User: The target is a bacterial carboxymuconolactone decarboxylase-like domain-containing protein: MKSRIDSPATIVPDATQALQALGKALFASAEQAGIPKRTLFLAYLRASQINGDSVCVDLHSRNALATGESAERLLAVSAWRETQYFNDSERSTLALSEAVTRLNDRVDPVPDEIFNEAARHFDVQALATLIAGISTANLWNRLNVSTRQIVTVSESK

The starting binder is a nanobody: QLQLVESGGGLVQAGGSLRLSCTASGSNYDMGWFRQGPGKEREFVAYISWRRGSTYYADSVKGRFTISRDNAKNTLYLQMNSLKSEDTAVYYCAALTREGYFPGFVWGKGTRVTVSS

The predicted pose of the binder on its target:
């Protein structure tokens, strides 16, 4: 299956530069707030799985592995509730990622149970950073899925 | 890590021409050029897509600049004609990659172009 058009990131490169600046700001905020990189990639991977974005599933999986994540944990992300691989902080992050990704599926899409559990593990700056990061992952998912971008195997090799 | 090395910058008289080159350490990237003038933000100049070879230009350079590439040499070119003082900037090669936390650009170190009037 071929993409419908060139990537929006290519066609509108000024927008892409702005998105890259956003990503850098969120990474800096996450470092300052003490959010582990593996936690960010779990959240971004889960959102990308739900949205069916093969490009970002590949990206966030590779980034997680590069920071020392195990393949076993990554394979379990889609079934995280039924495994023992993830601590309470990671589980709260995964639940938040799913809820923020599925906003249009229910009346109260991010209920207090999910939000308050994340707030037990993350202070206000960290929580704002996580939510903004998940939102940015969803943005990229939408750019890729709507134009049918697929992962390529020959990139940077 | 993808690496981009620009060359071809220099001093040129207004109305003149210059050709920039960018050699990439890998292939299969949508690539292009940005520039940053004194006291200004980095701005888009030209881009070429990998699969389709489609070209995209900023309005300020249309008809004067031509982007092209040589896939066998992993080299991107920017032919700059009818240069104006407003074109004075550091020119950066850019490639759209997935080497950051999100998709984004990898940049070269830049090559300076000065257009004297």
């Amino acid at each position: 299956m071929k993409s419908r058009i060139d990537s929006p990131a290519t066609i509108v490169p000024d927008a892409t530069q702005a998105l890259q600046a956003l990503g850098k700001a969120l990474f800096a905020s996450a470092e300052q707030a003490g959010i582990p990189k593996r936690t960010l990639f779990l959240a971004y991977l889960r959102a990308s799985q739900i949205n069916g974005d093969s490009v970002c599933v590949d990206l966030h999986s590779r980034n997680a592995l590069a920071t020392g994540e195990s393949a076993e944990r990554l394979l379990a992300v889609s079934a995280w509730r039924e495994t023992q691989y993830f601590n309470d902080s990671e589980r709260s992050t995964l639940a938040l990622s799913e809820a923020v990704t599925r906003l249009n599926d229910r009346v109260d899409p991010v209920p207090d149970e999910i939000f308050n559990e994340a707030a037990r593990h993350f202070d206000v700056q960290a929580l704002a950073t996580l939510i903004a990061g998940i939102s940015t992952a969803n943005l990229w998912n939408r750019l890729n899925v709507s134009t049918r971008q697929i992962v390529t195997v020959s990139e940077s090799k | 890590q993808l690496q981009l090395v620009e060359s071809g910058g220099g001093l040129v008289q207004a109305g003149g021409s210059l050709r920039l080159s960018c050699t990439a350490s890998g292939s299969n990237y949508d690539m292009g050029w940005f520039r940053q003038g004194p006291g200004k933000e980095r701005e888009f100049v030209a881009y070429i897509s990998w699969r389709r070879g489609s070209t995209y230009y900023a309005d300020s350079v249309k008809g004067r600049f031509t982007i092209s590439r040589d896939n066998a040499k992993n080299t991107l070119y920017l032919q700059m004609n009818s240069l104006k003082s407003e074109d004075t900037a550091v020119y950066y090669c850019a490639a759209l990659t997935r080497e950051g936390y999100f998709p984004g650009f990898v940049w070269g170190k830049g090559t300076r172009v000065t257009v004297s009037s």

Where do they meet?

Expert: With each chain numbered sequentially, not by an antibody scheme, binder Ser49, Arg52, Ser54 and Tyr56 gather around Asp6 in the target's N-terminal loop. The binder's CDR3 loop lies against target helices, with its Phe102 among target Tyr44, His60 and Trp140. All structures and binding changes here are computed predictions, unconfirmed by measurement. Each variant is compared with the reference, the best design so far.

User: Is R51E likely to make the binder stickier toward the target?

Expert: Yes, it is predicted to be stickier, and becomes the reference. Binder Arg51 only grazes target Thr152, whereas glutamate hydrogen-bonds to the backbone and side chain of target Ser3. A nearly idle position apparently becomes a grip on the loop.

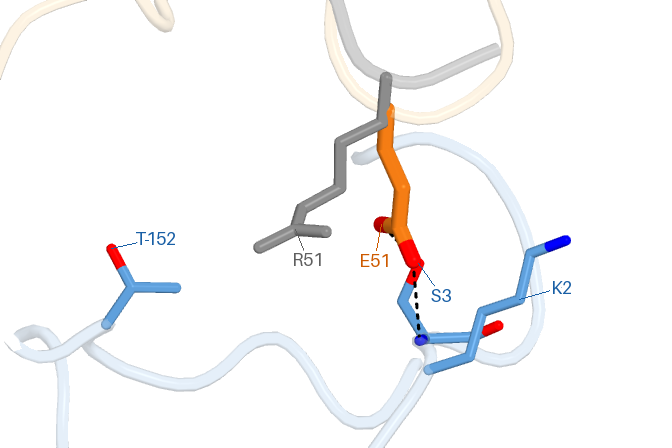
R51E near target Lys2, Ser3 and Thr152, with the old side chain gray, the new one orange and target residues blue. Throughout, dashed lines are the polar contacts of just the one model drawn; a bond that most other predictions lack is treated as absent in the text.

User: Any binding penalty from S49N?

Expert: Yes, a predicted penalty, so serine stays. Both side chains hydrogen-bond to target Asp6, but binder Arg52 stops resting against that aspartate. The larger asparagine may crowd its neighbors.

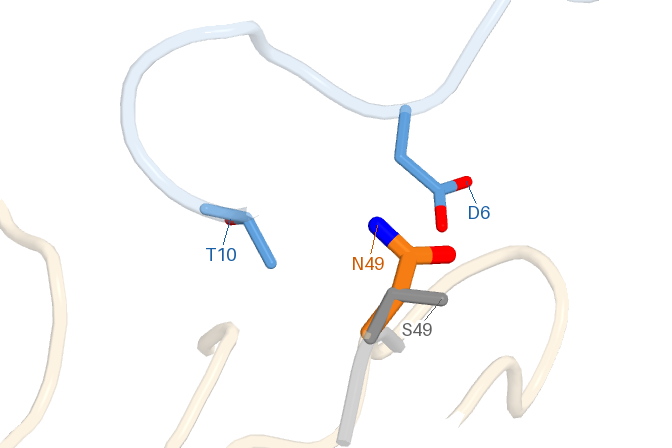
S49N beside target Asp6 and Thr10.

User: Can you tell me whether F102N damages the interface?

Expert: Yes, binding is expected to suffer, and the reference stands. Binder Phe102 nestles among target Gly23, Tyr44, His60, Thr136, Ala137 and Trp140. Asparagine touches target Gly23 and Phe27 and hydrogen-bonds to the Gln20 backbone, which probably cannot repay the lost burial of the ring.

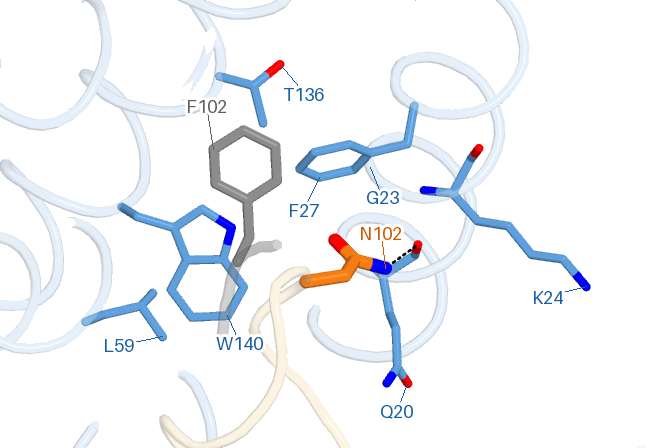
F102N with target Gln20, Gly23, Phe27 and Trp140.

User: Are R52K, Y56F, L96Y and F102M together likely to make it stickier?

Expert: No, it is predicted to be far less sticky, and none is kept. Binder Lys52 loses arginine's hydrogen bonds to the target loop and its salt bridge to Asp6. Binder Phe56 lacks the hydroxyl that bonded to the same aspartate, and Met102 abandons most of the ring's partners. Binder Tyr96 adds contact with target Thr16. The losses probably outweigh that gain, but their shares cannot be separated.

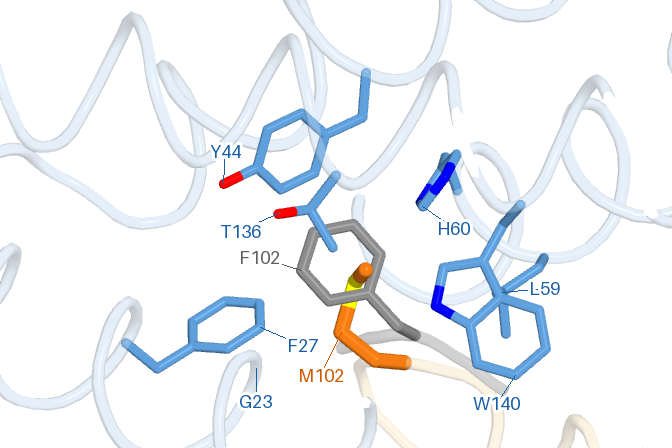
F102M with target Gly23, Phe27, Tyr44 and Trp140.

User: Does L96D carry a binding penalty?

Expert: Yes, a computed penalty, so leucine remains. Binder Leu96 rests against target Ala9, while aspartate only skims target Ala9 and Thr10. Trading a hydrophobic contact for a charge with no partner is the likely cost.

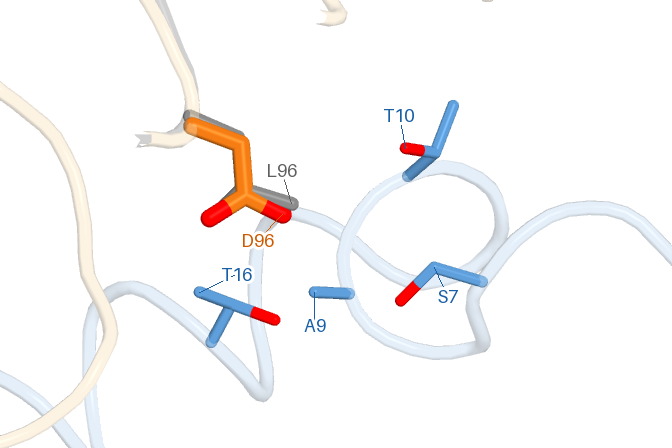
L96D near target Ala9 and Thr10.

User: Would R52N damage the interface?

Expert: Yes, modelled binding suffers greatly, and arginine stays. Binder Arg52 hydrogen-bonds to the backbones of target Ser3, Arg4 and Ile5 and the Ser3 side chain, and forms a salt bridge with Asp6. Asparagine offers only a hydrogen bond to target Asp6, presumably lacking the reach and charge to hold the whole loop.

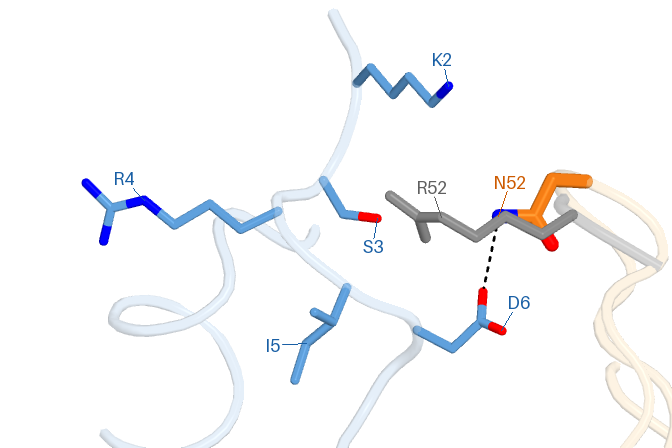
R52N along target Lys2 through Asp6.

User: Should D30L, S49H, R52Q and F105I make the binder stickier?

Expert: No, the prediction is far less sticky, so all are dropped. In the reference, binder Asp30 bonds to target Thr10, binder Ser49 and Arg52 hold target Asp6, and binder Phe105 lies against target Pro13, Thr16 and Gln17. The variant cannot be placed reliably on the target, so no new contacts explain the loss.

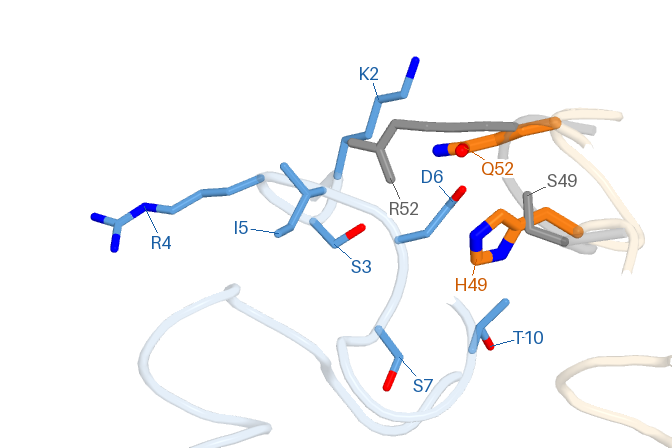
R52Q and S49H laid onto the earlier design's pose, near target Ser3, Asp6 and Thr10.

User: Any penalty from S49R?

Expert: Yes, a large predicted one, and serine is retained. Binder Ser49 hydrogen-bonds to target Asp6, but with arginine the complex has no dependable arrangement. Although a positive charge near aspartate sounds attractive, there may be too little room, as the asparagine variant also suggests.

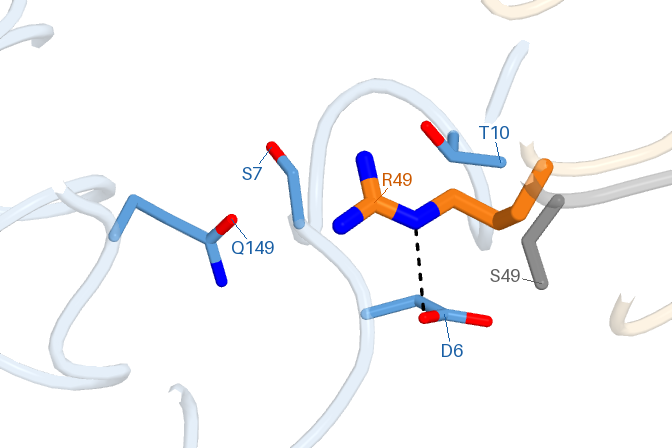
S49R with target Asp6, Ser7, Thr10 and Gln149.

User: Can you tell me whether Y56H, R98E, G100Y and Y101F damage the interface?

Expert: No, they are predicted to benefit binding, and all enter the reference. Binder Glu98 exchanges arginine's contact with target Val55 for contact with Leu59 and a hydrogen bond to Asn63. Binder Tyr100 gives up glycine's backbone bond to target Asn63 but covers Gly23, Lys24 and Phe27. Binder Phe101 keeps target Phe27, Lys37 and Phe41 and adds Leu40, while binder Glu99 gains a bond to target Gln20.

Binder His56, however, loses tyrosine's hold on target Asp6, Thr10 and Ile11. Broader coverage of the helices may explain the gain, though no single mutation can be credited.

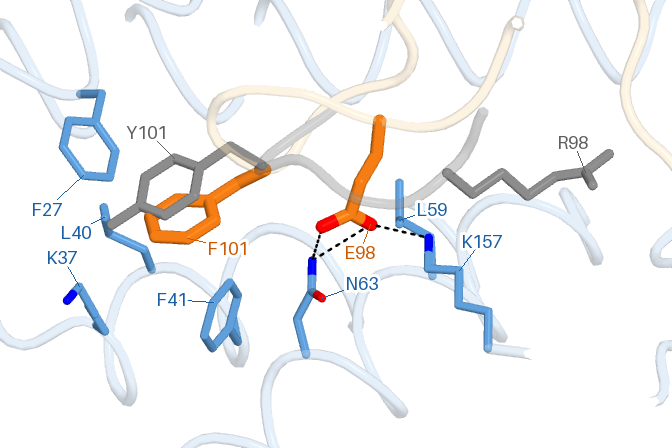
Y101F and R98E with target Phe27, Leu40, Phe41, Leu59 and Asn63.

User: Is R52Y likely to be stickier?

Expert: No, it is computed to be less sticky, and is not kept. Tyrosine lies along target Lys2, Ile5 and Asp6 and bonds to the Ser3 backbone, but arginine's salt bridge and other hydrogen bonds vanish. Bulk seems only a partial substitute for that polar network.

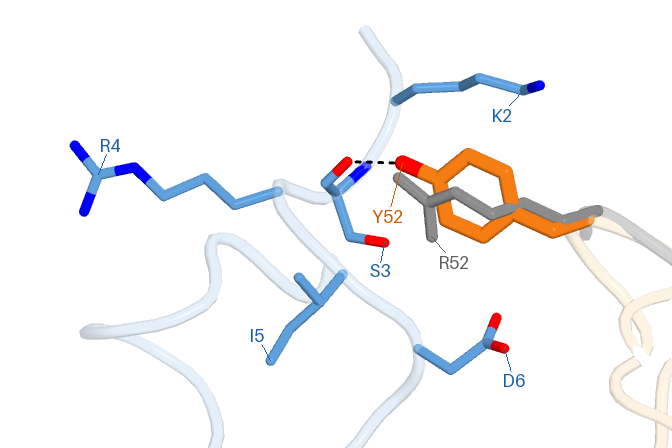
R52Y beside target Lys2 through Asp6.

User: Any binding penalty from E98D?

Expert: None predicted, and no bonus either, so glutamate stays. The shorter aspartate still touches target Leu59 but loses the hydrogen bond to Asn63, suggesting that this bond contributes little.

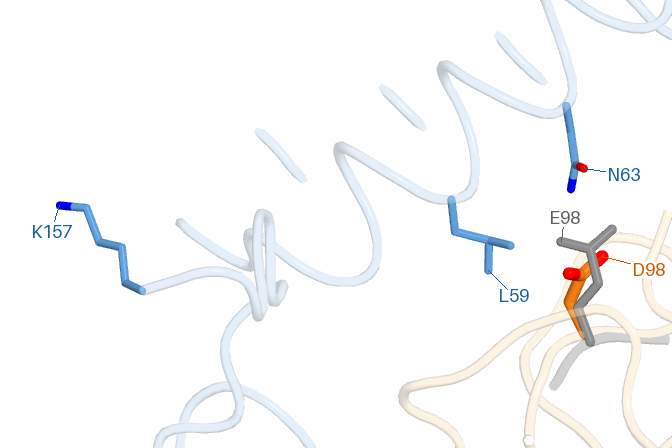
E98D near target Leu59 and Asn63.

User: Do E51K, E98Y, Y100G and F101G damage the interface?

Expert: Yes, binding is expected to suffer, so the reference is unchanged. Binder Lys51 leaves target Ser3 for the Ile150 backbone, and binder Tyr98 trades target Leu59 and Asn63 for Val55. The glycines remove both rings from around target Phe27. Losses at the loop, the helices or both could be responsible.

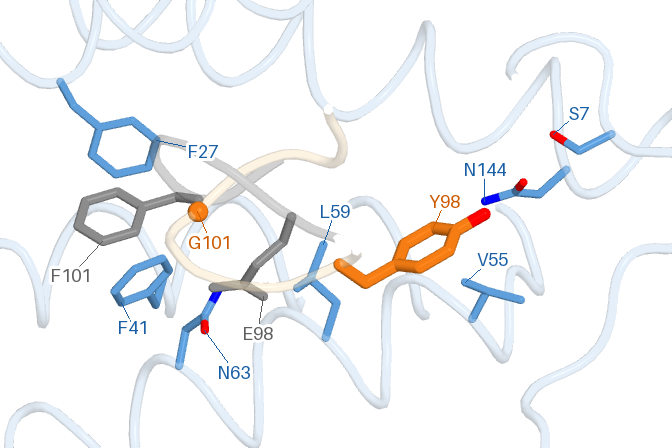
F101G and E98Y with target Phe27, Phe41, Val55, Leu59 and Asn63.

User: Would Y47T make the binder stickier?

Expert: Yes, it is modelled as stickier, and becomes the reference. Binder Tyr47 leans on target Thr10 and Ile11, whereas threonine hydrogen-bonds to the Thr10 backbone and touches Pro13. Binder His56 now bonds to target Asp6 and meets Thr10 and Ile11, although binder Ser54 loses its bond to that aspartate. Removing the large ring plausibly lets the histidine settle in.

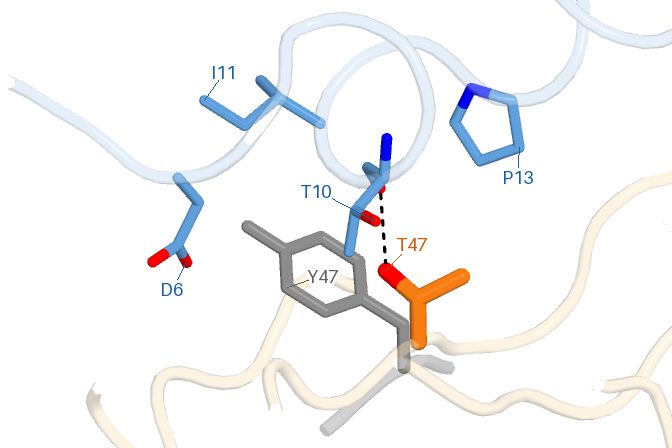
Y47T with target Asp6, Thr10, Ile11 and Pro13.

User: Is there a penalty for F101G alone?

Expert: None is predicted, nor any bonus, and phenylalanine remains. The ring's contacts with target Phe27, Lys37, Leu40 and Phe41 give way to glancing touches, and binder Glu98 loses its bond to target Asn63. The contacts do not explain this tolerance. It does suggest that the earlier loss involving F101G depended on the accompanying mutations.

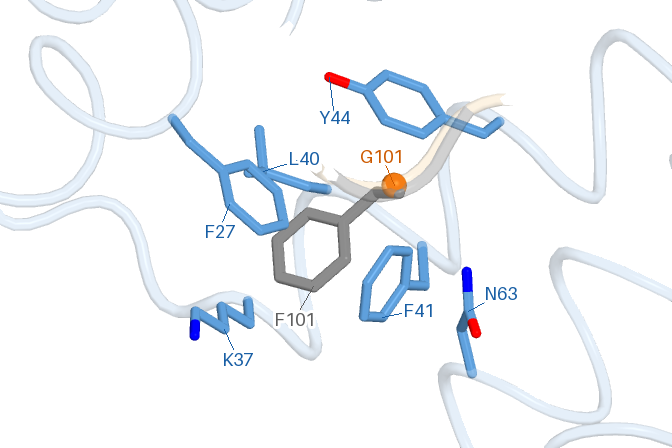
F101G near target Phe27, Lys37, Leu40 and Phe41.

User: Could you tell me whether S54G harms the interface?

Expert: No, predicted binding holds, and the reference keeps serine. Binder Ser54 now only brushes target Asp6, as does glycine, so there is probably little to lose.

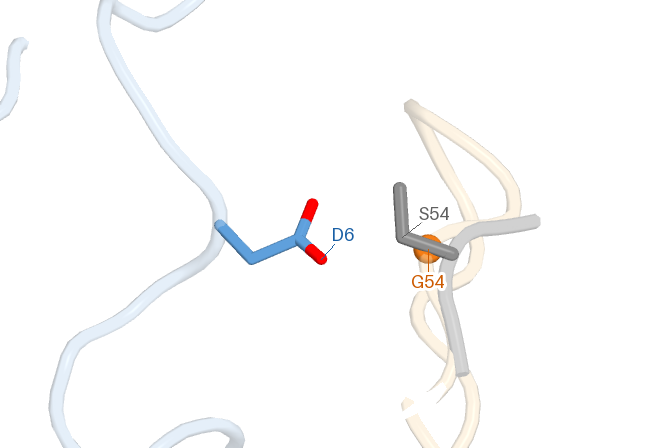
S54G beside target Asp6.

User: Are T47H, R52Y, Y100H and P103Y likely to make it stickier?

Expert: No, it is expected to be far less sticky, and none carries forward. The replaced residues engage both the target's loop and its helices, where binder Pro103 meets target Leu59 and Trp140. No trustworthy placement emerges, so the new contacts are unknown. R52Y is unfavorable alone, and the others may add to its cost.

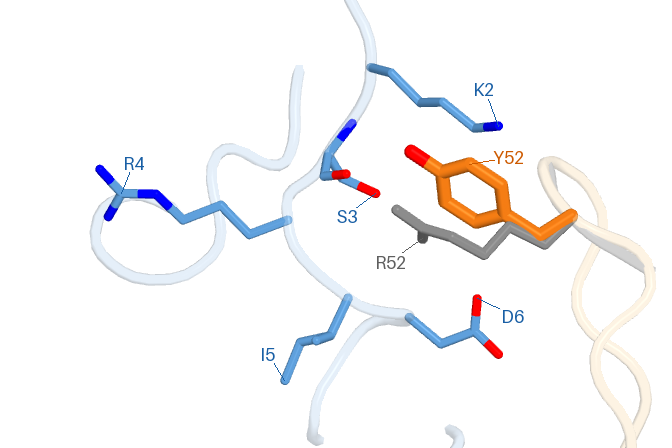
R52Y laid onto the earlier design's pose, beside target Lys2 through Asp6.

User: Any binding penalty from F102R?

Expert: Yes, a large computed penalty, so phenylalanine stays. Arginine hydrogen-bonds to target Tyr44 and the Gly133 backbone and still touches Thr136, but loses His60, Ala137 and Trp140. Burying a charge in this largely nonpolar pocket probably costs more than the bonds return.

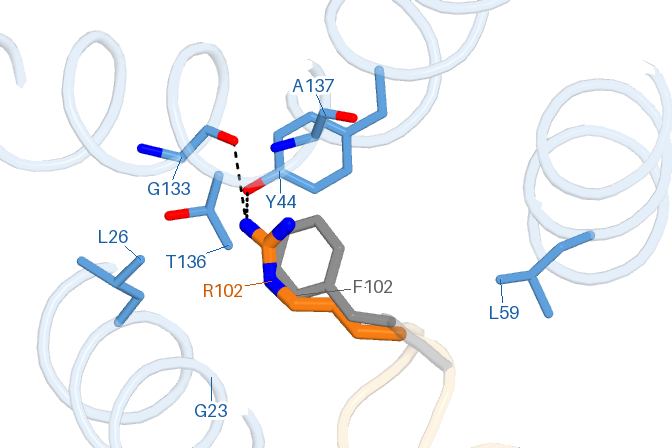
F102R with target Tyr44, Gly133, Thr136 and Ala137.

User: Which design is best overall?

Expert: The one carrying Y47T, R51E, Y56H, R98E, G100Y and Y101F: QLQLVESGGGLVQAGGSLRLSCTASGSNYDMGWFRQGPGKEREFVATISWERGSTHYADSVKGRFTISRDNAKNTLYLQMNSLKSEDTAVYYCAALTEEYFFPGFVWGKGTRVTVSS

It is predicted to bind far better than the start, with a confidently modelled interface.

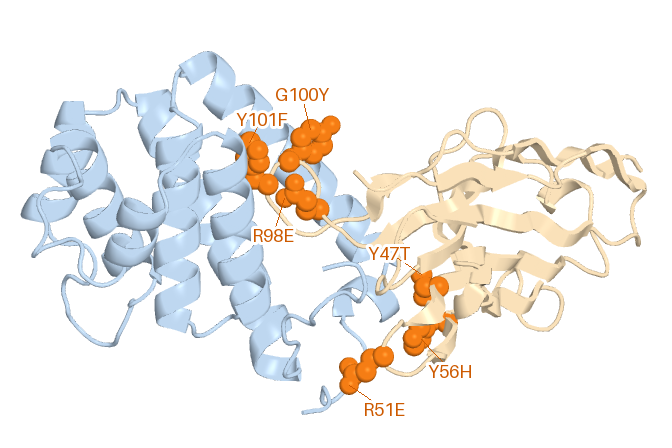
The whole final complex, target pale blue and binder pale orange, with side chains that differ from the start as orange spheres.

User: What does this target want from a binder?

Expert: The predictions favor two anchors: arginine at binder position 52, holding the target's N-terminal backbone and Asp6, and phenylalanine at binder position 102, filling the pocket by target Tyr44 and Trp140. Around them, they favor a binder with Glu51 to bond to target Ser3, a small Ser49 beside target Asp6, a compact Thr47 by target Thr10, and hydrophobic Leu96 against target Ala9.

Binder His56, Glu98, Tyr100 and Phe101 are favored only as a group, and positions 54, 98 and 101 each tolerate a smaller residue. The predictions argue against enlarging binder Ser49, putting aspartate at 96, replacing Arg52, or exchanging the Phe102 ring for a polar or charged side chain, even one that makes new hydrogen bonds.